The starting design is a 67-residue minibinder whose two helices lie against a globin from Alphaproteobacteria.

The target sequence is: MNADLIEQSLELAAERCEDLTPLVYARLFADHPEMEALFWDDKNWAIRGEMLAQVFSAILDFIGERLYASTLIQTEVITHAGYDVPPDVFAIFFSTVAATLKDVVGGDWTPAIDQAWTKLLADLDYYVTHPNQAETVGVTV

The starting binder is: GPEEERERNERAAAKLLRGIERVVGTIEDLANSGDDDERNRRRIRLLALILQMFLRRLAKVMRELAQ

The two are predicted to dock like this:
Amino acid sequence: MNADLIEQSLELAAERCEDLTPLVYARLFADHPEMEALFWDDKNWAIRGEMLAQVFSAILDFIGERLYASTLIQTEVITHAGYDVPPDVFAIFFSTVAATLKDVVGGDWTPAIDQAWTKLLADLDYYVTHPNQAETVGVTV
Amino acid sequence: GPEEERERNERAAAKLLRGIERVVGTIEDLANSGDDDERNRRRIRLLALILQMFLRRLAKVMRELAQ
């Protein structure tokens, strides 16, 4: 499990940036301008900040006890499909978070950290692409 | 309109409160585990930062609802 490397990278990012939210969304809209329409009504960033906080919460649960992360991701995909938001939006959002963290961490973003994030994003993508599948065996009792 | 905006803000507040509950629950579980090492302390520190993100956004939502 590369959980330790993910945790270390998050600590480095937190030391170097007080608020990742504007950086994440600036990158998202630079790389995917079509995504801005999803947030046109979010004048004070309250909705954007909620989504990012939930993503970090899910990541920390996923690399830990896995109590709710898969269900949260799958539920969000299903809920947003009801608003015609395609599931690849979540994969784009996850990769944008990782790329933003890489920029903030800078030279301390080692190849090992990069590989850990690549693996994490692949594992999370399973729940984005299978929102109706039963949870993976191994949920802590 | 203004009623739709209020309803969106009320839903956002509910989601933020659920996120706060989940984060607090994880902190409690880590604090009560028999595994009191540096990794668990790091995880608690990270969860506290995420809790601050949730609370900061909730404060902004509550200001919108007060308008």
């Amino acid at each position: 499990m590369n959980a330790d490397l993910i945790e270390q990278s998050l600590e480095l990012a937190a030391e170097r940036c007080e608020d990742l939210t504007p950086l994440v969304y600036a990158r998202l809209f630079a790389d995917h301008p079509e995504m801005e329409a999803l947030f046109w009504d979010d004048k004070n960033w309250a909705i954007r900040g909620e989504m990012l906080a939930q993503v970090f919460s899910a990541i920390l649960d996923f690399i830990g006890e896995r109590l709710y992360a898969s269900t949260l991701i799958q539920t969000e995909v299903i809920t947003h499909a009801g608003y015609d938001v395609p599931p690849d939006v979540f994969a784009i959002f996850f990769s944008t978070v990782a790329a933003t963290l890489k920029d903030v961490v800078g030279g301390d973003w080692t190849p090992a950290i990069d590989q850990a994030w690549t693996k994490l994003l692949a594992d999370l993508d399973y729940y984005v692409t299978h929102p109706n599948q039963a949870e993976t065996v191994g949920v802590t009792v | 309109g203004p009623e739709e905006e209020r309803e969106r803000n009320e839903r956002a507040a509910a989601k933020l409160l659920r996120g706060i509950e989940r984060v607090v629950g994880t902190i409690e579980d880590l604090a009560n585990s028999g595994d009191d090492d540096e990794r668990n302390r790091r995880r608690i520190r990270l969860l506290a930062l995420i809790l601050q993100m949730f609370l900061r956004r909730l404060a902004k939502v509550m200001r919108e609802l007060a308008q």

The binder's second helix lays hydrophobic side chains along target Ala53, Phe56, Ser57 and Leu60, while arginines near its beginning meet target Asp4, Glu7 and Glu11. The first helix adds contacts around target Glu50 and Tyr68. Every structure and every effect on binding here is computed, not measured. Each trial mutates the reference, the best design so far.

We begin with Phe54Lys, on the second helix, where the ring rests on target Ala53, Gln54 and Ser57. The modelled interaction gets weaker. Lysine hydrogen-bonds to Ser57, which probably cannot repay the lost packing, and binder Arg42 and Arg57 lose salt bridges to target Glu7 and Asp19, respectively.

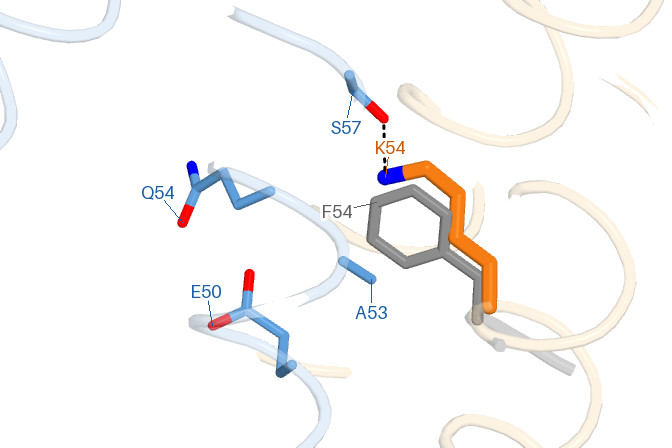
Phe54Lys, with the old side chain gray, the new one orange, and target Glu50, Ala53, Gln54 and Ser57 blue. Only one of the repeated predictions is pictured each time, with dashes for its possible hydrogen bonds; the text follows the consensus of the predictions, so the two can differ.

On the first helix, Arg22Leu replaces a residue that hydrogen-bonds to target Gln54 and leans on Tyr68 and Leu72. The predicted loss is large, and the binder has no reliable placement. Leucine cannot make that hydrogen bond, which may matter in this version of the interface.

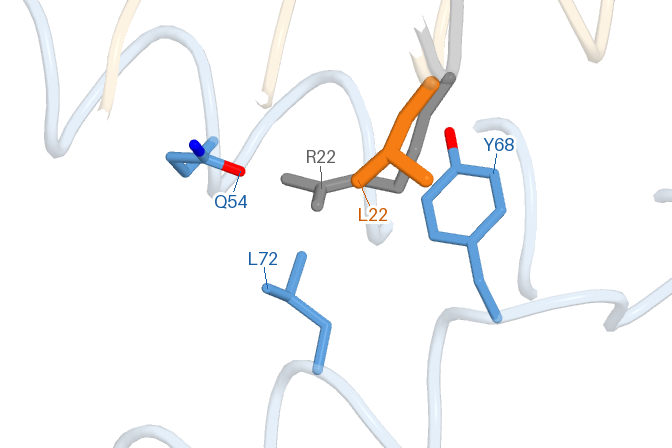
Arg22Leu beside target Gln54, Tyr68 and Leu72.

Arg42Tyr alters a second-helix arginine that forms salt bridges with target Asp4 and Glu7 and touches Glu11. This variant is predicted to bind much worse. No dependable arrangement emerges, plausibly because a neutral ring cannot complement the acidic patch.

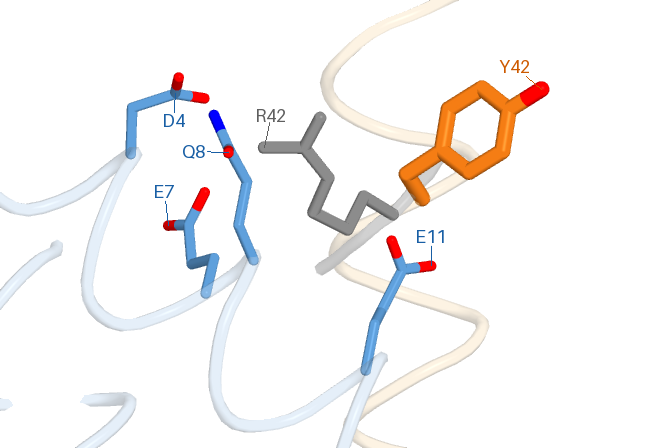
Arg42Tyr, overlaid on the reference pose, with target Asp4, Glu7, Gln8 and Glu11.

One turn earlier, Arg39Glu reverses the charge of a side chain paired with target Glu7. The mutation is predicted to weaken binding greatly. Its contacts are uncertain, but repulsion between the glutamates is a likely cause.

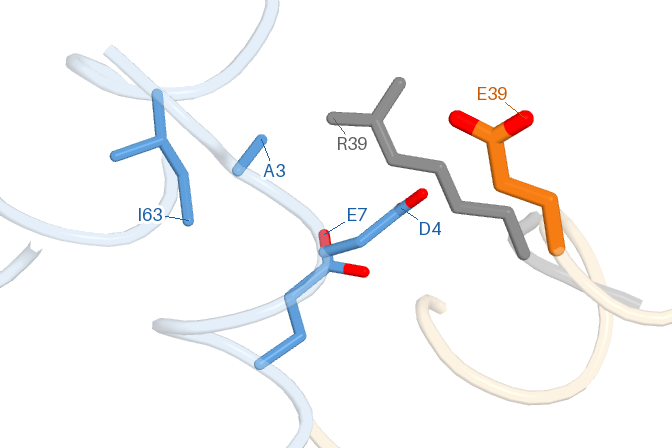
Arg39Glu near target Ala3, Asp4, Glu7 and Ile63.

Leu46Thr changes a second-helix leucine nestled among target Glu7, Leu10, Glu11 and Leu60. The modelled interaction gets much weaker, leaving the binder's position in doubt. Threonine is shorter and more polar, so it probably covers the target leucines poorly.

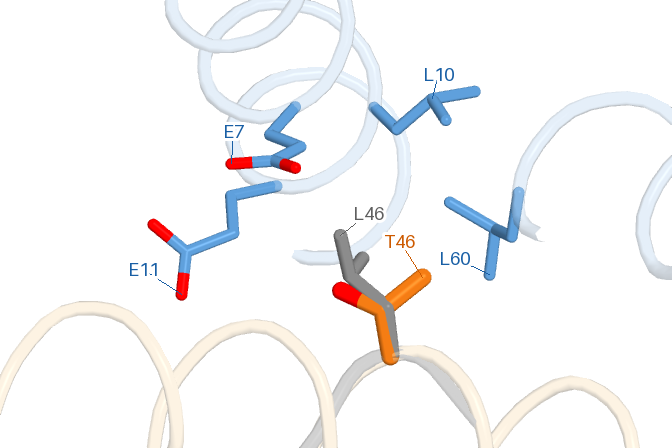
Leu46Thr, overlaid on the reference pose, with target Glu7, Leu10, Glu11 and Leu60.

Arg43Lys keeps the charge at another second-helix position that forms a salt bridge with target Glu7. A large predicted loss follows, with no trustworthy geometry to inspect. Charge alone seems insufficient here, and arginine's reach and broad hydrogen-bonding head may both matter.

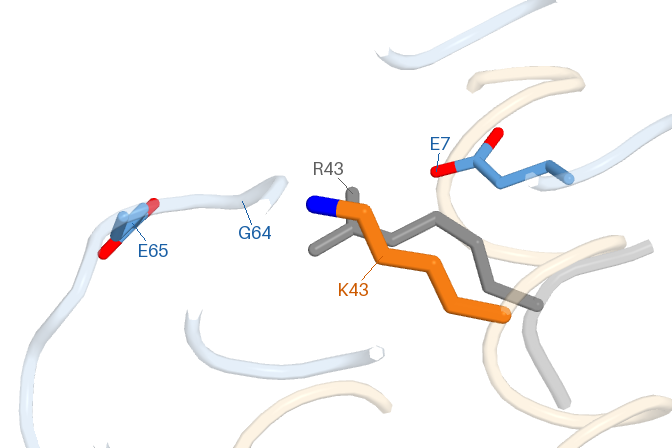
Arg43Lys alongside target Glu7, Gly64 and Glu65.

Back on the first helix, Lys15Tyr replaces a lysine that lies against target Glu50 and pairs with Glu76. The variant is predicted to bind far worse and cannot be placed with confidence. A bulky, uncharged ring presumably suits these acidic neighbours less than a flexible cation does.

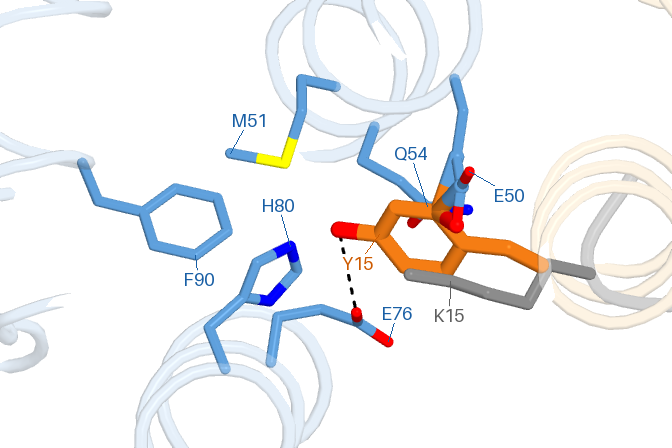
Lys15Tyr among target residues including Glu50, Gln54 and Glu76.

Ile50Met sits in the middle of the second helix, where isoleucine contacts target Phe56 and Ser57. It is predicted to weaken binding sharply. The new contacts are unresolved, but the longer methionine may not fit where the helices approach closely.

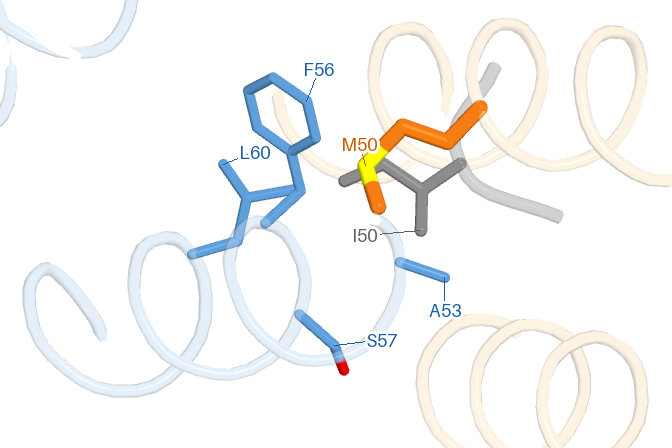
Ile50Met facing target Ala53, Phe56, Ser57 and Leu60.

A turn further on, Met53Gln changes the side chain covering target Leu52, Ala53 and Phe56. The modelled interaction becomes far weaker, with no well-defined complex. Glutamine is similar in size, so the likely cost is burying a polar amide against a nonpolar surface.

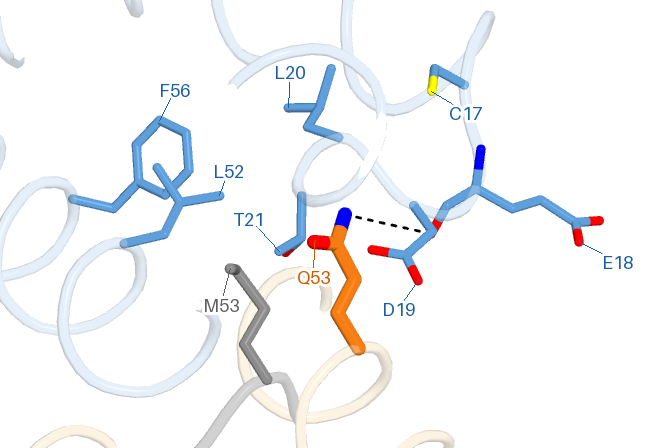
Met53Gln with target residues including Thr21, Leu52 and Phe56.

Arg57Gln shortens a second-helix residue that pairs with target Asp19, hydrogen-bonds to Thr21 and touches Gly49. The predicted gain is large, and this variant replaces the starting design as the reference. Glutamine keeps only the Gly49 contact. Elsewhere, binder Arg43 gains a salt bridge to target Glu65, while binder Arg42 loses its bridge to Glu7. These contacts do not readily explain the gain, though arginine's bulk or positive charge may have hindered the seating of the helix.

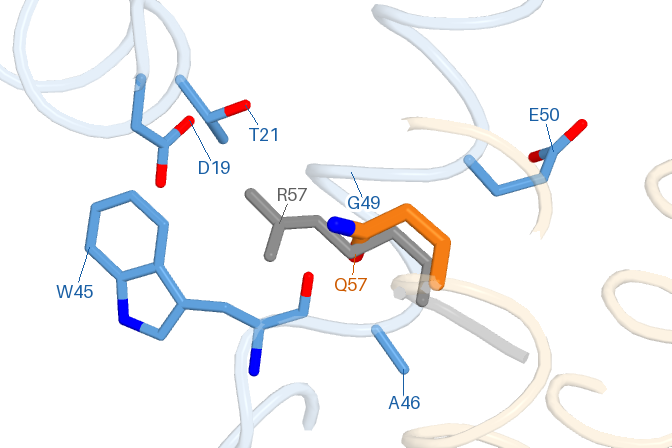
Arg57Gln near target Asp19, Thr21, Trp45 and Gly49.

With Gln57 in place, Ile50Val trims the side chain resting on target Phe56 and Ser57. The variant is predicted to bind better and becomes the reference. Valine keeps the same partners. Together with the methionine result, this suggests a tight space that favors a compact hydrophobic residue.

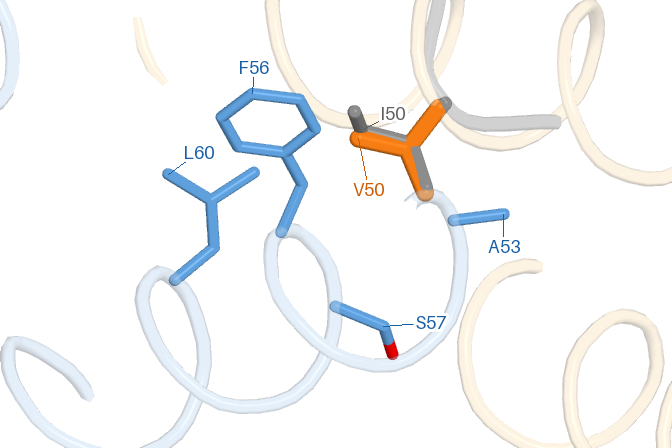
Ile50Val opposite target Ala53, Phe56, Ser57 and Leu60.

Near the binder's C-terminus, Glu64Arg reverses the charge of a residue hydrogen-bonded to Asn44 in a target loop. Predicted binding is about the same, so the reference stays. Arginine touches Asn44 without the hydrogen bond, binder Lys60 gains contact with target Ala46, and binder Arg42 loses a salt bridge to target Glu11. This edge position appears to tolerate either charge.

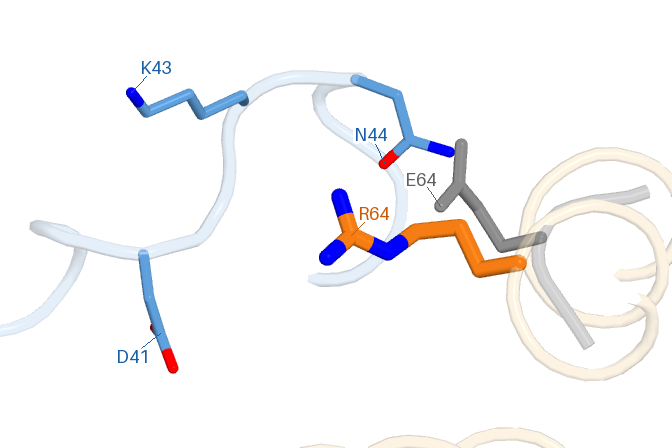
Glu64Arg beside target Asp41, Lys43 and Asn44.

Arg22Ser returns to the first helix, where the arginine now contacts only target Tyr68. The result is a predicted loss. Serine still touches Tyr68, so the partner is unchanged, but such a small polar side chain may cover the ring less well.

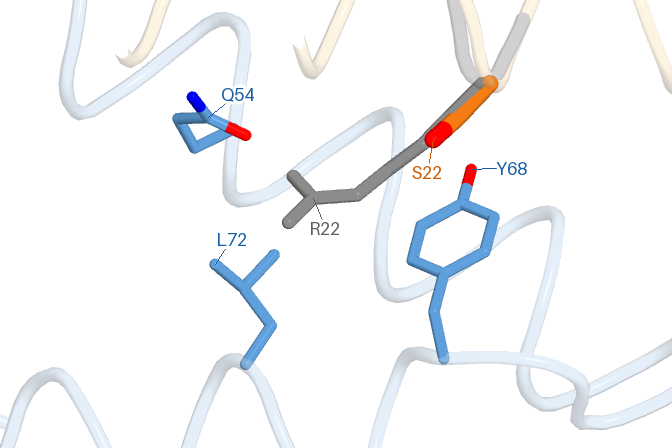
Arg22Ser with target Gln54, Tyr68 and Leu72.

Gln57Glu puts a negative charge on the residue lying against target Gly49. The modelled interaction hardly changes, and the reference keeps glutamine. Glutamate holds the Gly49 contact, while binder Glu64 loses its hydrogen bond to target Asn44. The earlier gain here therefore probably owes more to removing arginine than to the amide itself.

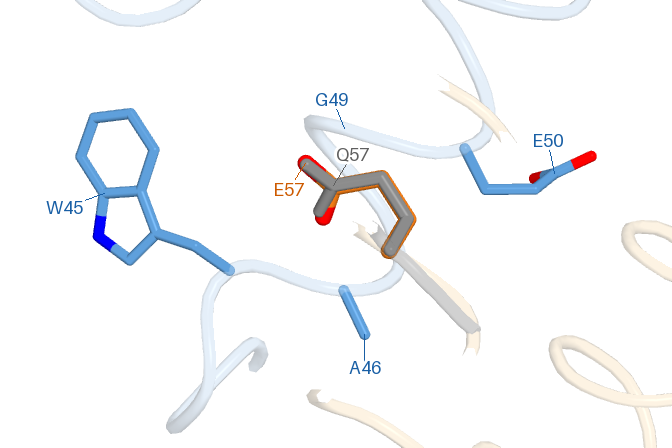
Gln57Glu near target Trp45, Ala46, Gly49 and Glu50.

Leu46Glu introduces an acid where leucine fits among target Glu7, Leu10, Glu11 and Leu60. This is predicted to weaken binding severely, and no credible placement remains. As with threonine, hydrophobic packing is probably lost, and the nearby target glutamates may add repulsion.

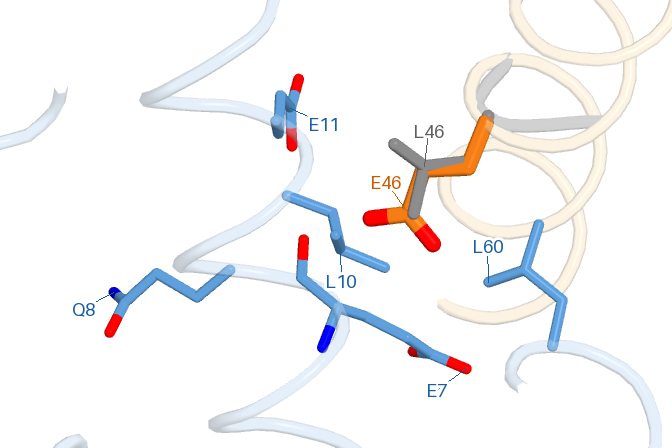
Leu46Glu among target Glu7, Leu10, Glu11 and Leu60.

Ala12Leu enlarges a first-helix residue that only grazes target Ile47 and Glu50. The modelled interaction gets stronger, and the mutation joins the reference. Leucine settles against target Ala46, Ile47 and Glu50, probably filling space that alanine leaves empty. Binder Lys15 also gains a salt bridge to Glu50, and binder Lys60 hydrogen-bonds to the backbone of target Asn44, taking over the packing there from binder Glu64.

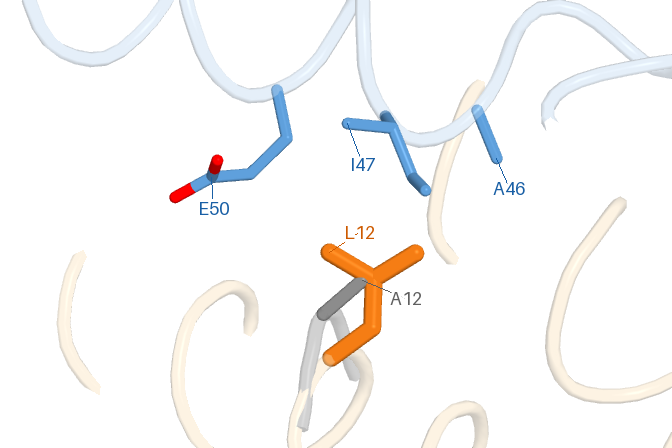
Ala12Leu facing target Ala46, Ile47 and Glu50.

Arg22Leu is now made in this reference, where the arginine's only partner is target Tyr68. Predicted binding is essentially unchanged, and arginine stays. Leucine preserves the Tyr68 contact, although binder Arg42 loses contact with target Gln8 and binder Arg43 loses its salt bridge to Glu7. The same mutation gives a large predicted loss in the starting design. It may be tolerated here because there is no longer a hydrogen bond from this position to target Gln54 to lose, or because the rest of the interface fits better.

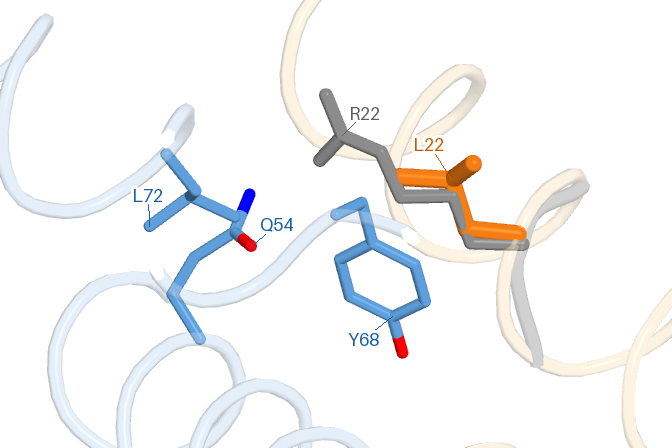
Arg22Leu next to target Gln54, Tyr68 and Leu72.

The best design overall is Ala12Leu/Ile50Val/Arg57Gln, which is predicted to bind far better than the start and has a confidently modelled interface.

Its sequence is: GPEEERERNERLAAKLLRGIERVVGTIEDLANSGDDDERNRRRIRLLALVLQMFLRQLAKVMRELAQ

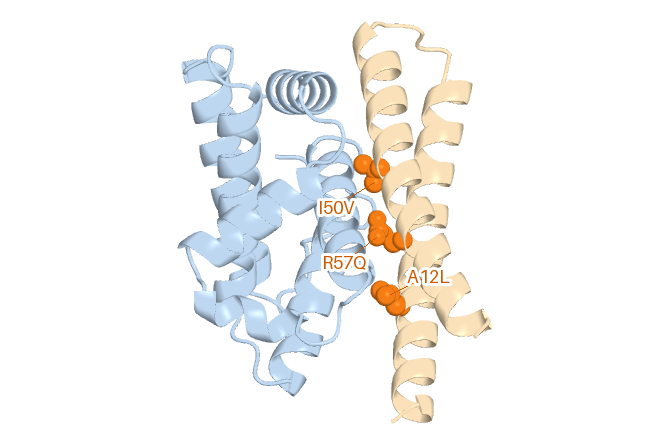
The whole complex, with the target pale blue, the binder pale orange and the Ala12Leu/Ile50Val/Arg57Gln side chains as orange spheres.

So what does this globin want from a binder? The predictions favor a hydrophobic stripe on the second helix, made of Leu46, Leu47, Val50, Met53 and Phe54, with each side chain sized to its space. Compact valine does best of those tried at position 50, whereas position 12 on the first helix prefers leucine to alanine. Around this core they favor positive residues facing target acids: binder Arg39, Arg42 and Arg43 at the patch around target Glu7, and binder Lys15 between target Glu50 and Glu76. Binder Arg8 and Arg45 also form salt bridges, though they, like Leu47, are untested.

At binder position 57, glutamine or glutamate is preferred to arginine, even at the cost of a salt bridge. Position 64 accepts either charge, and at 22 arginine is the safest choice, with leucine tolerated only in the improved design. The predictions argue against polar replacements at 46, 53 and 54, methionine at 50, serine at 22, and removing the positive charge at 15, 39 or 42. At 43, they disfavor even the swap to lysine.